Target, a WYL domain-containing protein from Acinetobacter bouvetii, possibly one domain of it: MQFAHDPEILMQLEEDEGIWFGKHKQEVLVSVRPEVALYFKQRHLFPEQSIEQEDAAGTLLIRCQIRHEMQLLPLVRFWIPYIKIIQPAHFQQKMEQDLQQYLLPVV
Starting binder, a nanobody: EVQLVESGGGLVQAGGSLRLSCVASGITFSEYWIAWYRQPPGNERDWVATISSDSSLYADSVKGRFTVSRDNAKNTLYLQMNSLEPEDTATYYCWDDYSSIWGQGTLVTVSS

The predicted pose of the binder on its target:
Amino acid sequence: MQFAHDPEILMQLEEDEGIWFGKHKQEVLVSVRPEVALYFKQRHLFPEQSIEQEDAAGTLLIRCQIRHEMQLLPLVRFWIPYIKIIQPAHFQQKMEQDLQQYLLPVV
Amino acid sequence: EVQLVESGGGLVQAGGSLRLSCVASGITFSEYWIAWYRQPPGNERDWVATISSDSSLYADSVKGRFTVSRDNAKNTLYLQMNSLEPEDTATYYCWDDYSSIWGQGTLVTVSS
């Protein structure tokens, strides 16, 4: 049984519609490298996921719609380094800043 | 060490054309997903176009007017910008997916 290890199910149980009520949708574009592309072809893991392109190497360009960063960033973090956020650019910058902070020595 | 250097920016009249270049060192463009972004004055960076080995995707605001291409012998990415509008005024950056490295940017100003 894989139910407890499915990241989409875990995120949905933690992020019900009531938590995000009233927030405006925003469009996100992500790249997904071939190492994990099959998971996104088999399931909708991002809200309103649509695969826009696949290149010859198997990298996917995926469009989705989110109301809050918690619908996006936890899954992107789970799949580091195979998912990058192309638009909006500030989400990718936040990911990079968080990783840089994580690598700093503990004072 | 990966470095990206943009060039080709300048002042152009509305309706005009301009070609930007991004020269890479420390990385081979033909193997990676590379993108153009732009940052309008006082705004955050917006995605413009992405190219991989043999495919490209464009933001709706530039589709049909902008074309991304590459010259692998020169390890150079190009952005051909046609039918320029004042709203295209921005600093244009190239970005490398593998290393998450940005270039320094090149300024494009479109006058009406």

Numbering is sequential along each chain. Nothing here was tested at the bench: structures and binding outcomes alike are computed by models.

The site runs across target strands and the loops and helix beside them. It mixes greasy residues (L29, L61, I86), an acidic stretch (E52, E54, D55) and basic residues (R33, R63, K84). In the starting model, binder framework residues Y37, E44 and W47 meet target I86, Q87, A89, H90 and L29. CDR1 and CDR2 lie near D55 and L61, and CDR3 reaches K84 and S31.

Each candidate alters the working design, meaning the best so far. A candidate predicted to bind better replaces it; otherwise the working design stands.

### Candidate 1: position 29

The substitution is F to I at position 29, in CDR1. F29 makes no steady contact with the target. With I29 in place, predicted binding is about the same as for the working design. I29 makes no steady contact either, so exchanging one hydrophobic side chain for another probably has little to act on.

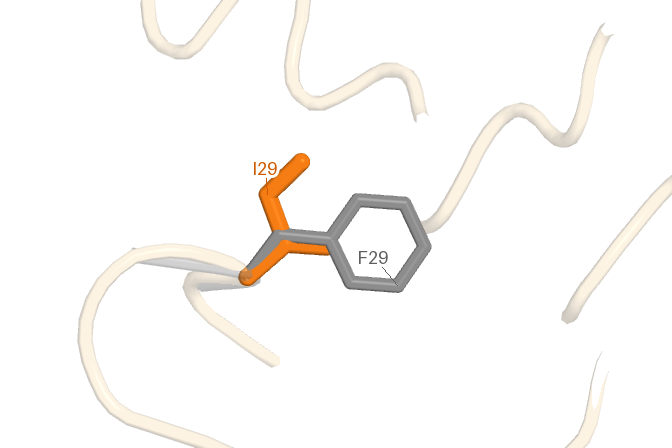
F to I at position 29, old side chain gray and new one orange, with no target residue (blue in these close-ups) near enough to be drawn. Each close-up shows one of several predicted models, with close polar atoms joined by dashes; a bond that most other predictions lack is treated as absent in the text.

### Candidate 2: positions 33, 54 and 56

The substitutions are W to I at position 33, D to T at 54 and S to T at 56. W33 packs against target D55, T59 and L61; D54 lightly meets D55 and A56, and S56 lightly meets Q53. Together, the three are predicted to help binding, and all are carried forward. I33 keeps D55 and T59 and adds a backbone hydrogen bond to D55, while T54 and T56 touch only lightly. Removing acidic D54 from beside acidic D55 may contribute, but the credit cannot be divided.

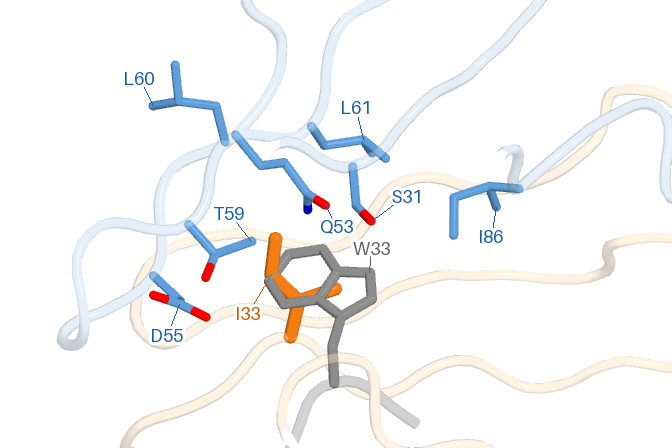
W to I at position 33, near target residues D55, T59, L61 and I86.

### Candidate 3: position 33

The substitution is I to S at position 33. I33 packs on D55 and T59, and its backbone hydrogen-bonds to D55. Carrying S33, the binder is probably weaker than the working design. S33 keeps the backbone bond and adds one from its side chain to D55, but loses T59. The likely reason is that a small polar side chain gives up hydrophobic packing that the extra bond does not repay.

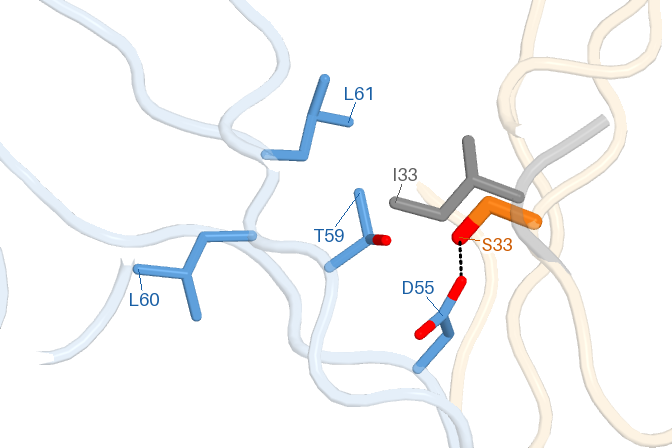
I to S at position 33, near target residues D55, T59, L60 and L61.

### Candidate 4: position 32

The substitution is Y to H at position 32, in CDR1. Y32 packs on target A57. With H32 in place, predicted binding is stronger than for the working design, so H32 is carried forward. H32 itself has no steady contact. Elsewhere, Y37 now packs on A89, E44 hydrogen-bonds to H90, and the T56 backbone bonds to Q53, while I33 gives up D55 and packs on T59 and L61. These changes accompany the gain but do not clearly explain it.

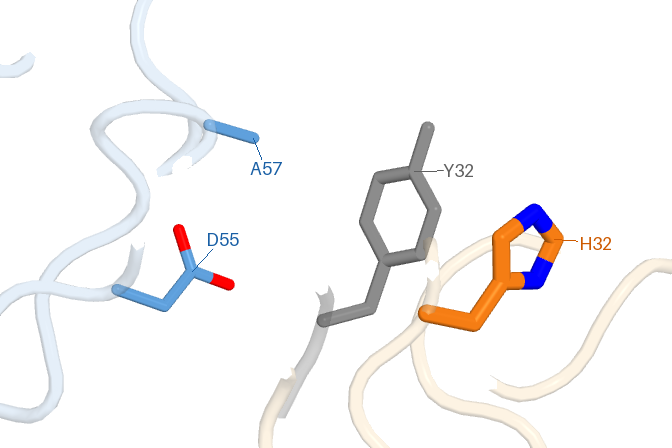
Y to H at position 32, near target residues D55 and A57.

### Candidate 5: positions 29, 33, 97 and 100

The substitutions are F to L at position 29, I to L at 33, D to L at 97 and S to D at 100. F29 touches nothing steadily, and I33 packs on T59 and L61. D97 hydrogen-bonds to S31 and both packs on and backbone-bonds to K84; S100 also bonds to K84. As a set, these seem not to matter for predicted binding. The binder shifts: L33 spreads from Q53 to L61, L97 makes only light contacts, and D100 forms a salt bridge with K84. The new acid at 100 may offset the one lost at 97.

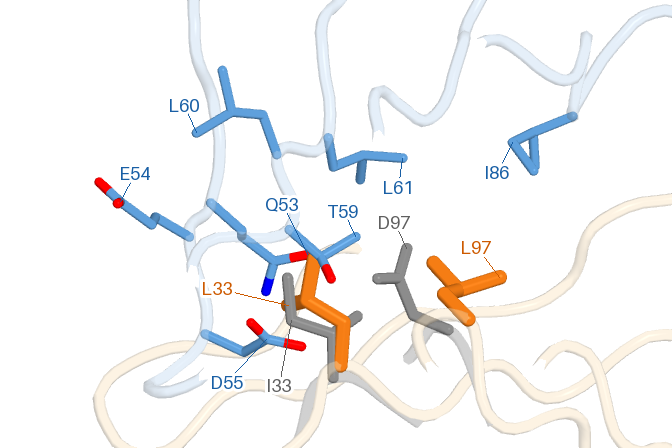
I to L at position 33 and D to L at position 97, near target residues D55, T59, L61 and I86, with the old binder laid onto the new pose.

### Candidate 6: positions 54, 98 and 99

The substitutions are T to W at position 54, Y to Q at 98 and S to Q at 99. T54 packs on A56; Y98 packs on R33 and backbone-bonds to K84; S99 has no steady contact. Carrying all three, the binder is probably far weaker than the working design. W54 covers E54, D55 and A56, but Q98 only grazes R33, and Q99 reaches nothing. Losing the aromatic ring beside R33 is a likely contributor, though not an isolated one.

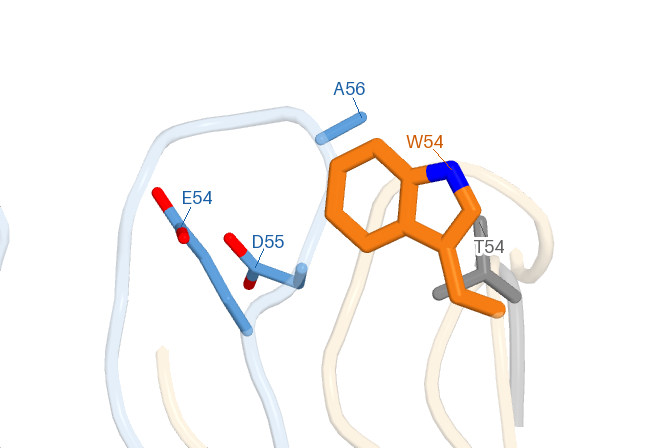
T to W at position 54, near target residues E54, D55 and A56, with the old binder laid onto the new pose.

### Candidate 7: positions 50, 54 and 99

The substitutions are T to D at position 50, T to I at 54 and S to D at 99. T50 lies lightly against L61 and I86, T54 packs on A56, and S99 has no steady contact. With these in place, predicted binding is far weaker than for the working design. The binder sits differently: D50 bonds to Q87 and the backbone of A89, I54 packs on L29 and L61, and D99 touches nothing steadily. A charged acid may suit the greasy surroundings of position 50 poorly.

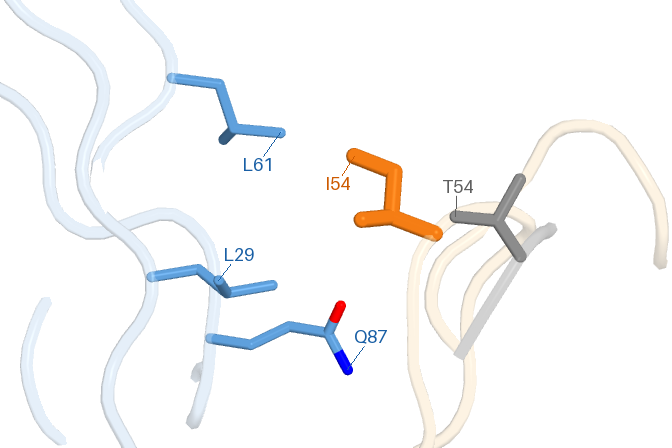
T to I at position 54, near target residues L29, L61 and Q87, with the old binder laid onto the new pose.

### Candidate 8: positions 53, 57 and 99

The substitutions are S to D at position 53, L to Y at 57 and S to T at 99. S53 hydrogen-bonds to the backbone of A56, L57 packs on L29, and S99 has no steady contact. Together they seem to hurt predicted binding badly. D53 loses its contact, Y57 moves to E52 and L61, and T99 only grazes K84. An added acid near the target's acidic stretch may be part of the problem.

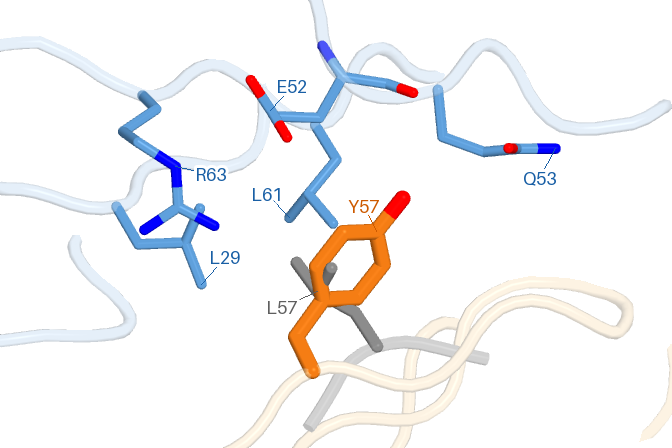
L to Y at position 57, near target residues L29, E52, Q53, L61 and R63.

### Candidate 9: positions 54, 55, 97 and 98

The substitutions are T to K at position 54, S to Y at 55, D to T at 97 and Y to F at 98. T54 packs on A56 and S55 hydrogen-bonds to Q53; D97 holds S31 and K84, and Y98 holds R33 and K84. Carrying these, the binder is probably far weaker than the working design. K54 contacts nothing steadily, Y55 packs on Q53, and T97 turns to I86. F98 keeps the contacts of Y98. Losing the negative charge facing K84, with no new acid nearby, is a plausible cause.

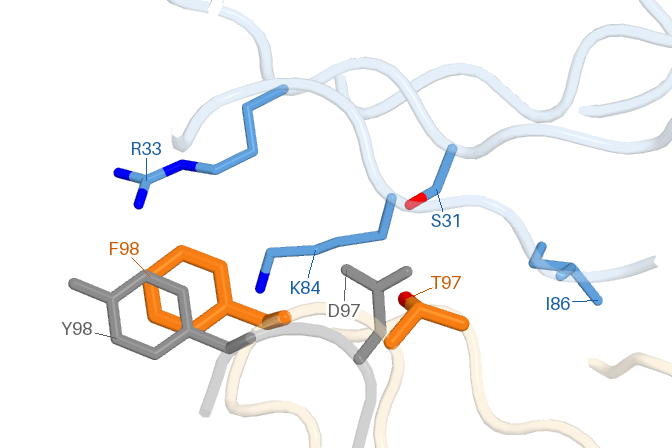
D to T at position 97 and Y to F at position 98, near target residues S31, R33, K84 and I86.

### Candidate 10: positions 31, 33, 55 and 99

The substitutions are E to D at position 31, I to L at 33, S to N at 55 and S to L at 99. E31 and S99 have no steady contact, I33 packs on T59 and L61, and S55 bonds to Q53. With the set in place, predicted binding is stronger than for the working design, and all four are carried forward. L33 packs on L61, while N55 packs on Q53 and bonds to the backbone of E54; D31 and L99 still touch nothing steadily. The longer polar side chain of N55 may help, but the set leaves its share unknown.

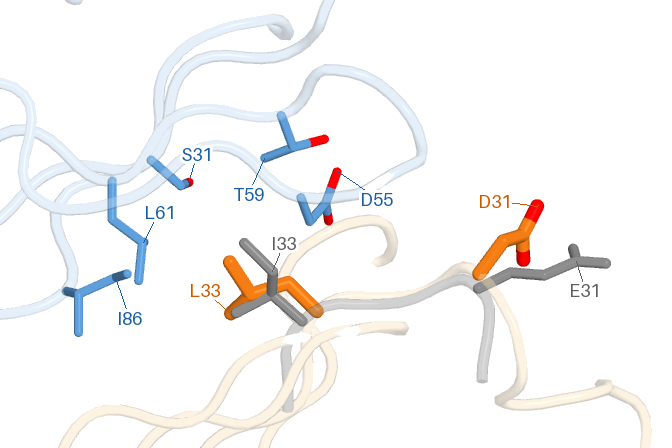
I to L at position 33 and E to D at position 31, near target residues S31, D55, T59, L61 and I86.

### Candidate 11: positions 33, 52 and 55

The substitutions are L to P at position 33, S to A at 52 and N to Y at 55. L33 packs on L61, S52 on D55, and N55 on Q53 while bonding to the backbone of E54. Together they seem to hurt predicted binding severely. The model settles on no reliable arrangement, so there are no new contacts to interpret. Proline's rigid backbone may disturb CDR1.

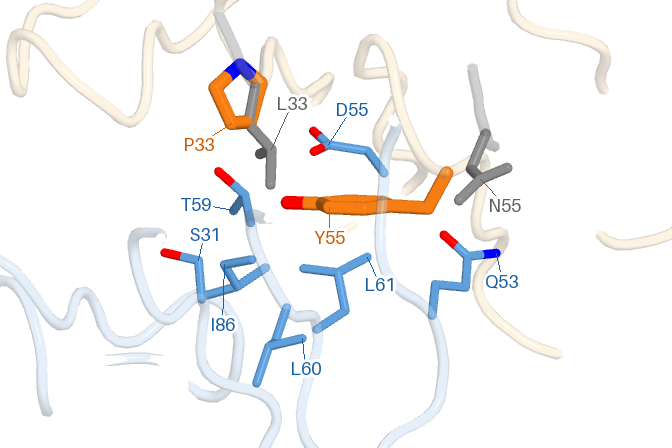
N to Y at position 55 and L to P at position 33, near target residues Q53, D55, T59 and L61, with the variant laid onto the earlier design's pose.

### Candidate 12: positions 97, 98 and 100

The substitutions are D to Q at position 97, Y to F at 98 and S to K at 100. D97 and S100 both hydrogen-bond with the K84 region, and Y98 packs on R33. Carrying these, the binder is probably far weaker than the working design. Again no dependable complex emerges. Removing an acid and adding a lysine near basic K84 plausibly sets like charges against each other.

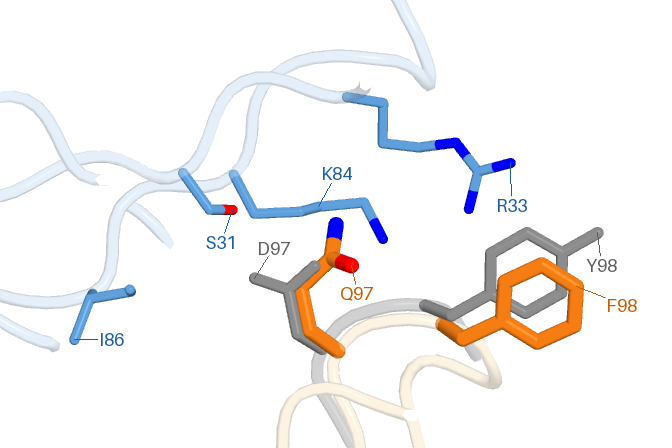
Y to F at position 98 and D to Q at position 97, near target residues S31, R33, K84 and I86, with the variant laid onto the earlier design's pose.

### Candidate 13: positions 50, 52, 54 and 98

The substitutions are T to S at position 50, S to D at 52, T to N at 54 and Y to E at 98. T50 lightly meets L61 and I86, S52 packs on D55, T54 packs on and bonds to A56, and Y98 holds R33 and K84. With these in place, predicted binding is far weaker than for the working design. S50, N54 and E98 make only light contacts, and D52 sits against D55. That pairing of like charges is a likely contributor.

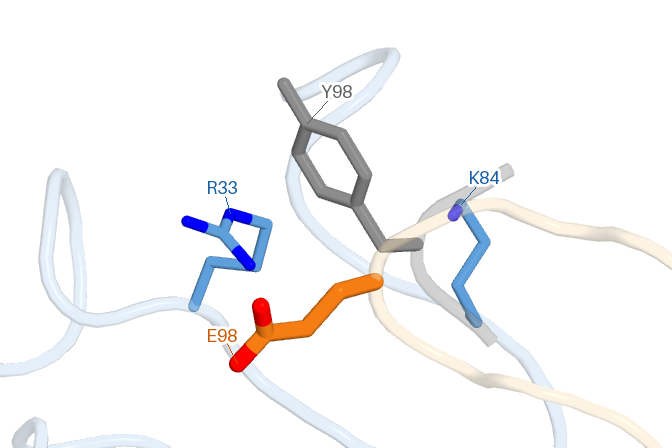
Y to E at position 98, near target residues R33 and K84.

### Candidate 14: position 33

The substitution is L to I at position 33. L33 packs on L61. The change seems to hurt predicted binding greatly. I33 actually touches more, reaching D55, T59 and L61, but T54 loses A56 and N55 loses its bond to the backbone of E54. The branched side chain may fit less well beside CDR2; its own contacts do not explain the drop.

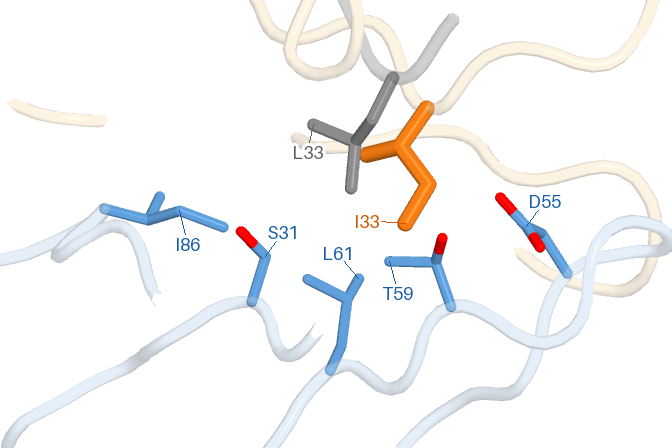
L to I at position 33, near target residues S31, D55, T59, L61 and I86.

### Candidate 15: positions 52, 53, 55 and 98

The substitutions are S to R at positions 52 and 53, N to I at 55 and Y to F at 98. S52 packs on D55, S53 touches the neighboring loop lightly, N55 holds Q53 and E54, and Y98 holds R33 and K84. Carrying these, the binder is probably far weaker than the working design. No trustworthy pose is found. Arginine's charge should suit nearby acids, so bulk may be the greater difficulty.

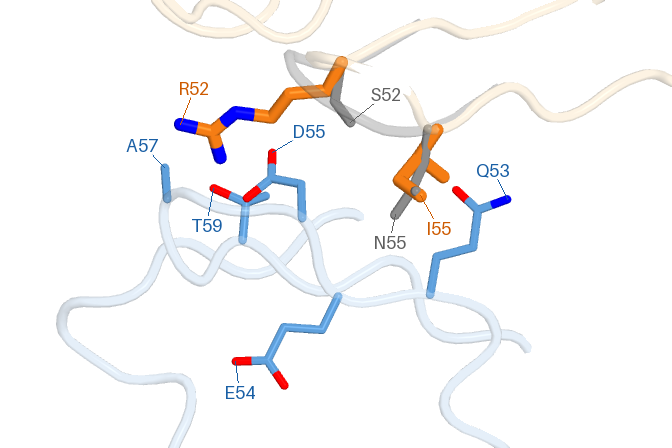
N to I at position 55 and S to R at position 52, near target residues Q53, E54, D55, A57 and T59, with the variant laid onto the earlier design's pose.

### Candidate 16: position 50

The substitution is T to K at position 50. T50 rests lightly against L61 and I86. With K50 in place, predicted binding is far weaker than for the working design, and the model gives no clear complex. A long, charged side chain probably fits poorly beside these hydrophobic residues.

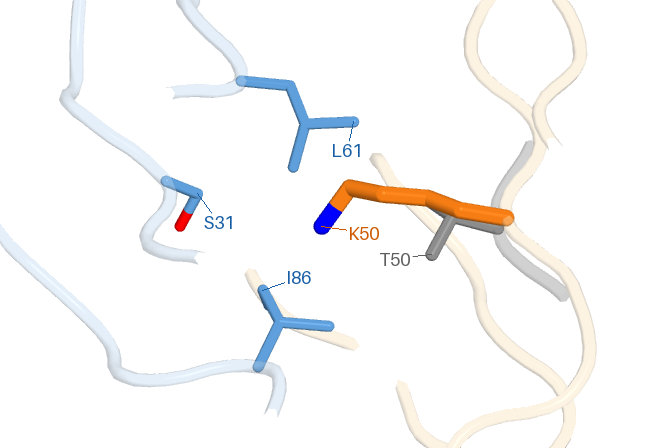
T to K at position 50, near target residues S31, L61 and I86.

### Candidate 17: positions 50, 57, 97 and 100

The substitutions are T to R at position 50, L to F at 57, D to N at 97 and S to W at 100. T50 touches L61 and I86 lightly, L57 packs on L29, Q53 and L61, D97 holds S31 and K84, and S100 bonds to K84. Together they seem to hurt predicted binding severely. The binder shifts. R50 pairs with E52 but sits near R63, F57 keeps only Q53, N97 keeps S31 but not K84, and W100 spreads from S31 to K84. Meanwhile W47 loses L29 and I86. The bulky tryptophan may gain its contacts at the framework's expense.

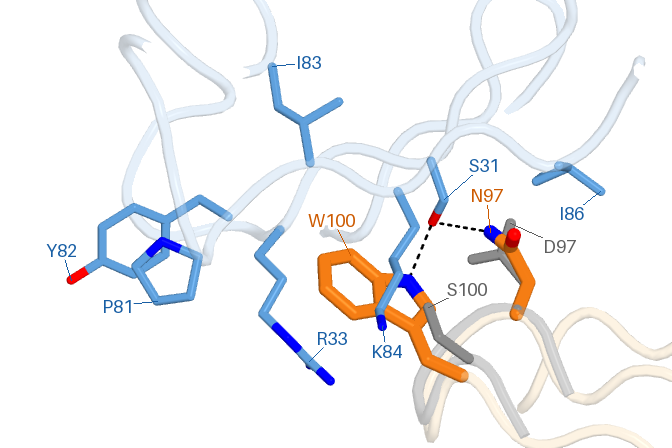
S to W at position 100 and D to N at position 97, near target residues S31, R33, Y82, K84 and I86, with the old binder laid onto the new pose.

### Candidate 18: position 33

The substitution is L to F at position 33. L33 packs on L61. Carrying F33, the binder is probably weaker than the working design. F33 reaches S31, T59 and L61, but Y98 loses both R33 and K84. The larger aromatic ring may crowd CDR3.

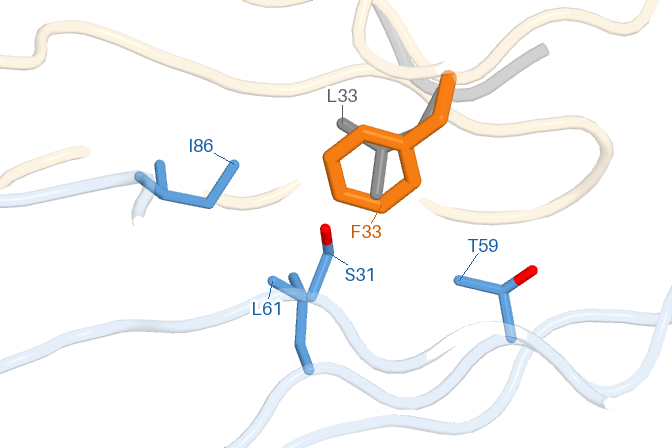
L to F at position 33, near target residues S31, T59, L61 and I86.

### Candidate 19: positions 54, 55 and 98

The substitutions are T to F at position 54, N to K at 55 and Y to D at 98. T54 holds A56, N55 holds Q53 and E54, and Y98 holds R33 and K84. With these in place, predicted binding is far weaker than for the working design. F54 packs on E54, D55 and A56, K55 stays with E52 and Q53, and D98 forms a salt bridge with R33. D98 also lies near D55, and that repulsion may undercut the salt bridge.

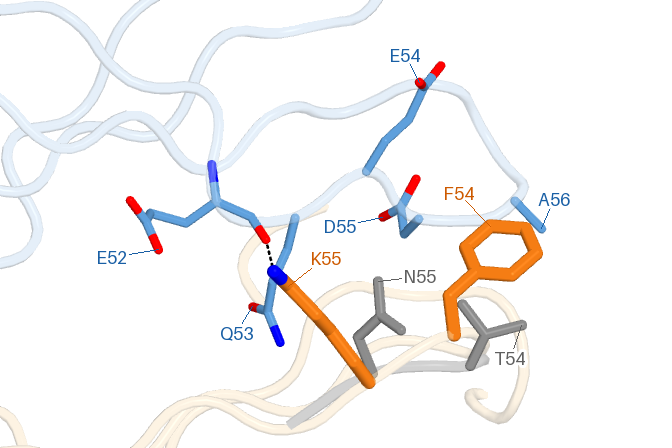
N to K at position 55 and T to F at position 54, near target residues E52, Q53, E54, D55 and A56, with the old binder laid onto the new pose.

### The design that stands

The overall best is candidate 10, predicted to bind far better than the starting nanobody. It carries D31, H32, L33, T54, N55, T56 and L99.

Final binder: EVQLVESGGGLVQAGGSLRLSCVASGITFSDHLIAWYRQPPGNERDWVATISSTNTLYADSVKGRFTVSRDNAKNTLYLQMNSLEPEDTATYYCWDDYLSIWGQGTLVTVSS

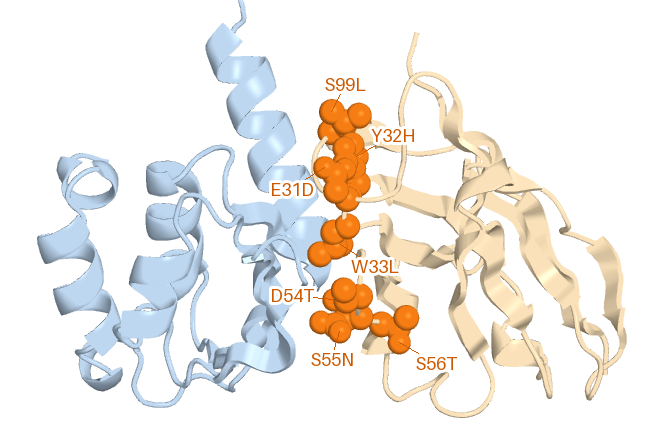
The whole final complex, target pale blue and binder pale orange, with side chains that differ from the start as orange spheres.

### What this target wants from a binder

The predictions favor a mid-sized hydrophobic residue at position 33, against L61. Leucine is the clearest choice in the final background, where isoleucine and phenylalanine each do worse alone; serine also loses to isoleucine in an earlier one. Position 50 favors small, uncharged threonine: lysine alone is far worse, and the other replacements fail only within groups.

In CDR2, the best model uses small S52 by D55, T54 at A56, N55 at Q53 and E54, and L57 among L29, Q53 and L61. Bulky or charged replacements here appear in losing sets, so caution is reasonable, but no single one is proven harmful.

In CDR3, an acid facing K84 looks useful. D97 supplies it, and D100 may stand in when 97 changes. Y98 pairs with R33; phenylalanine can keep those contacts, yet its losing sets leave its own effect open. Framework Y37, E44 and W47, never varied, anchor the other side at L29, I86, Q87, A89 and H90, and are best kept.

Avoid placing acids against D55 or lysine near K84, and do not judge a substitution by its own new contacts alone: I33 and F33 both touch more than L33 and are still predicted to bind less well.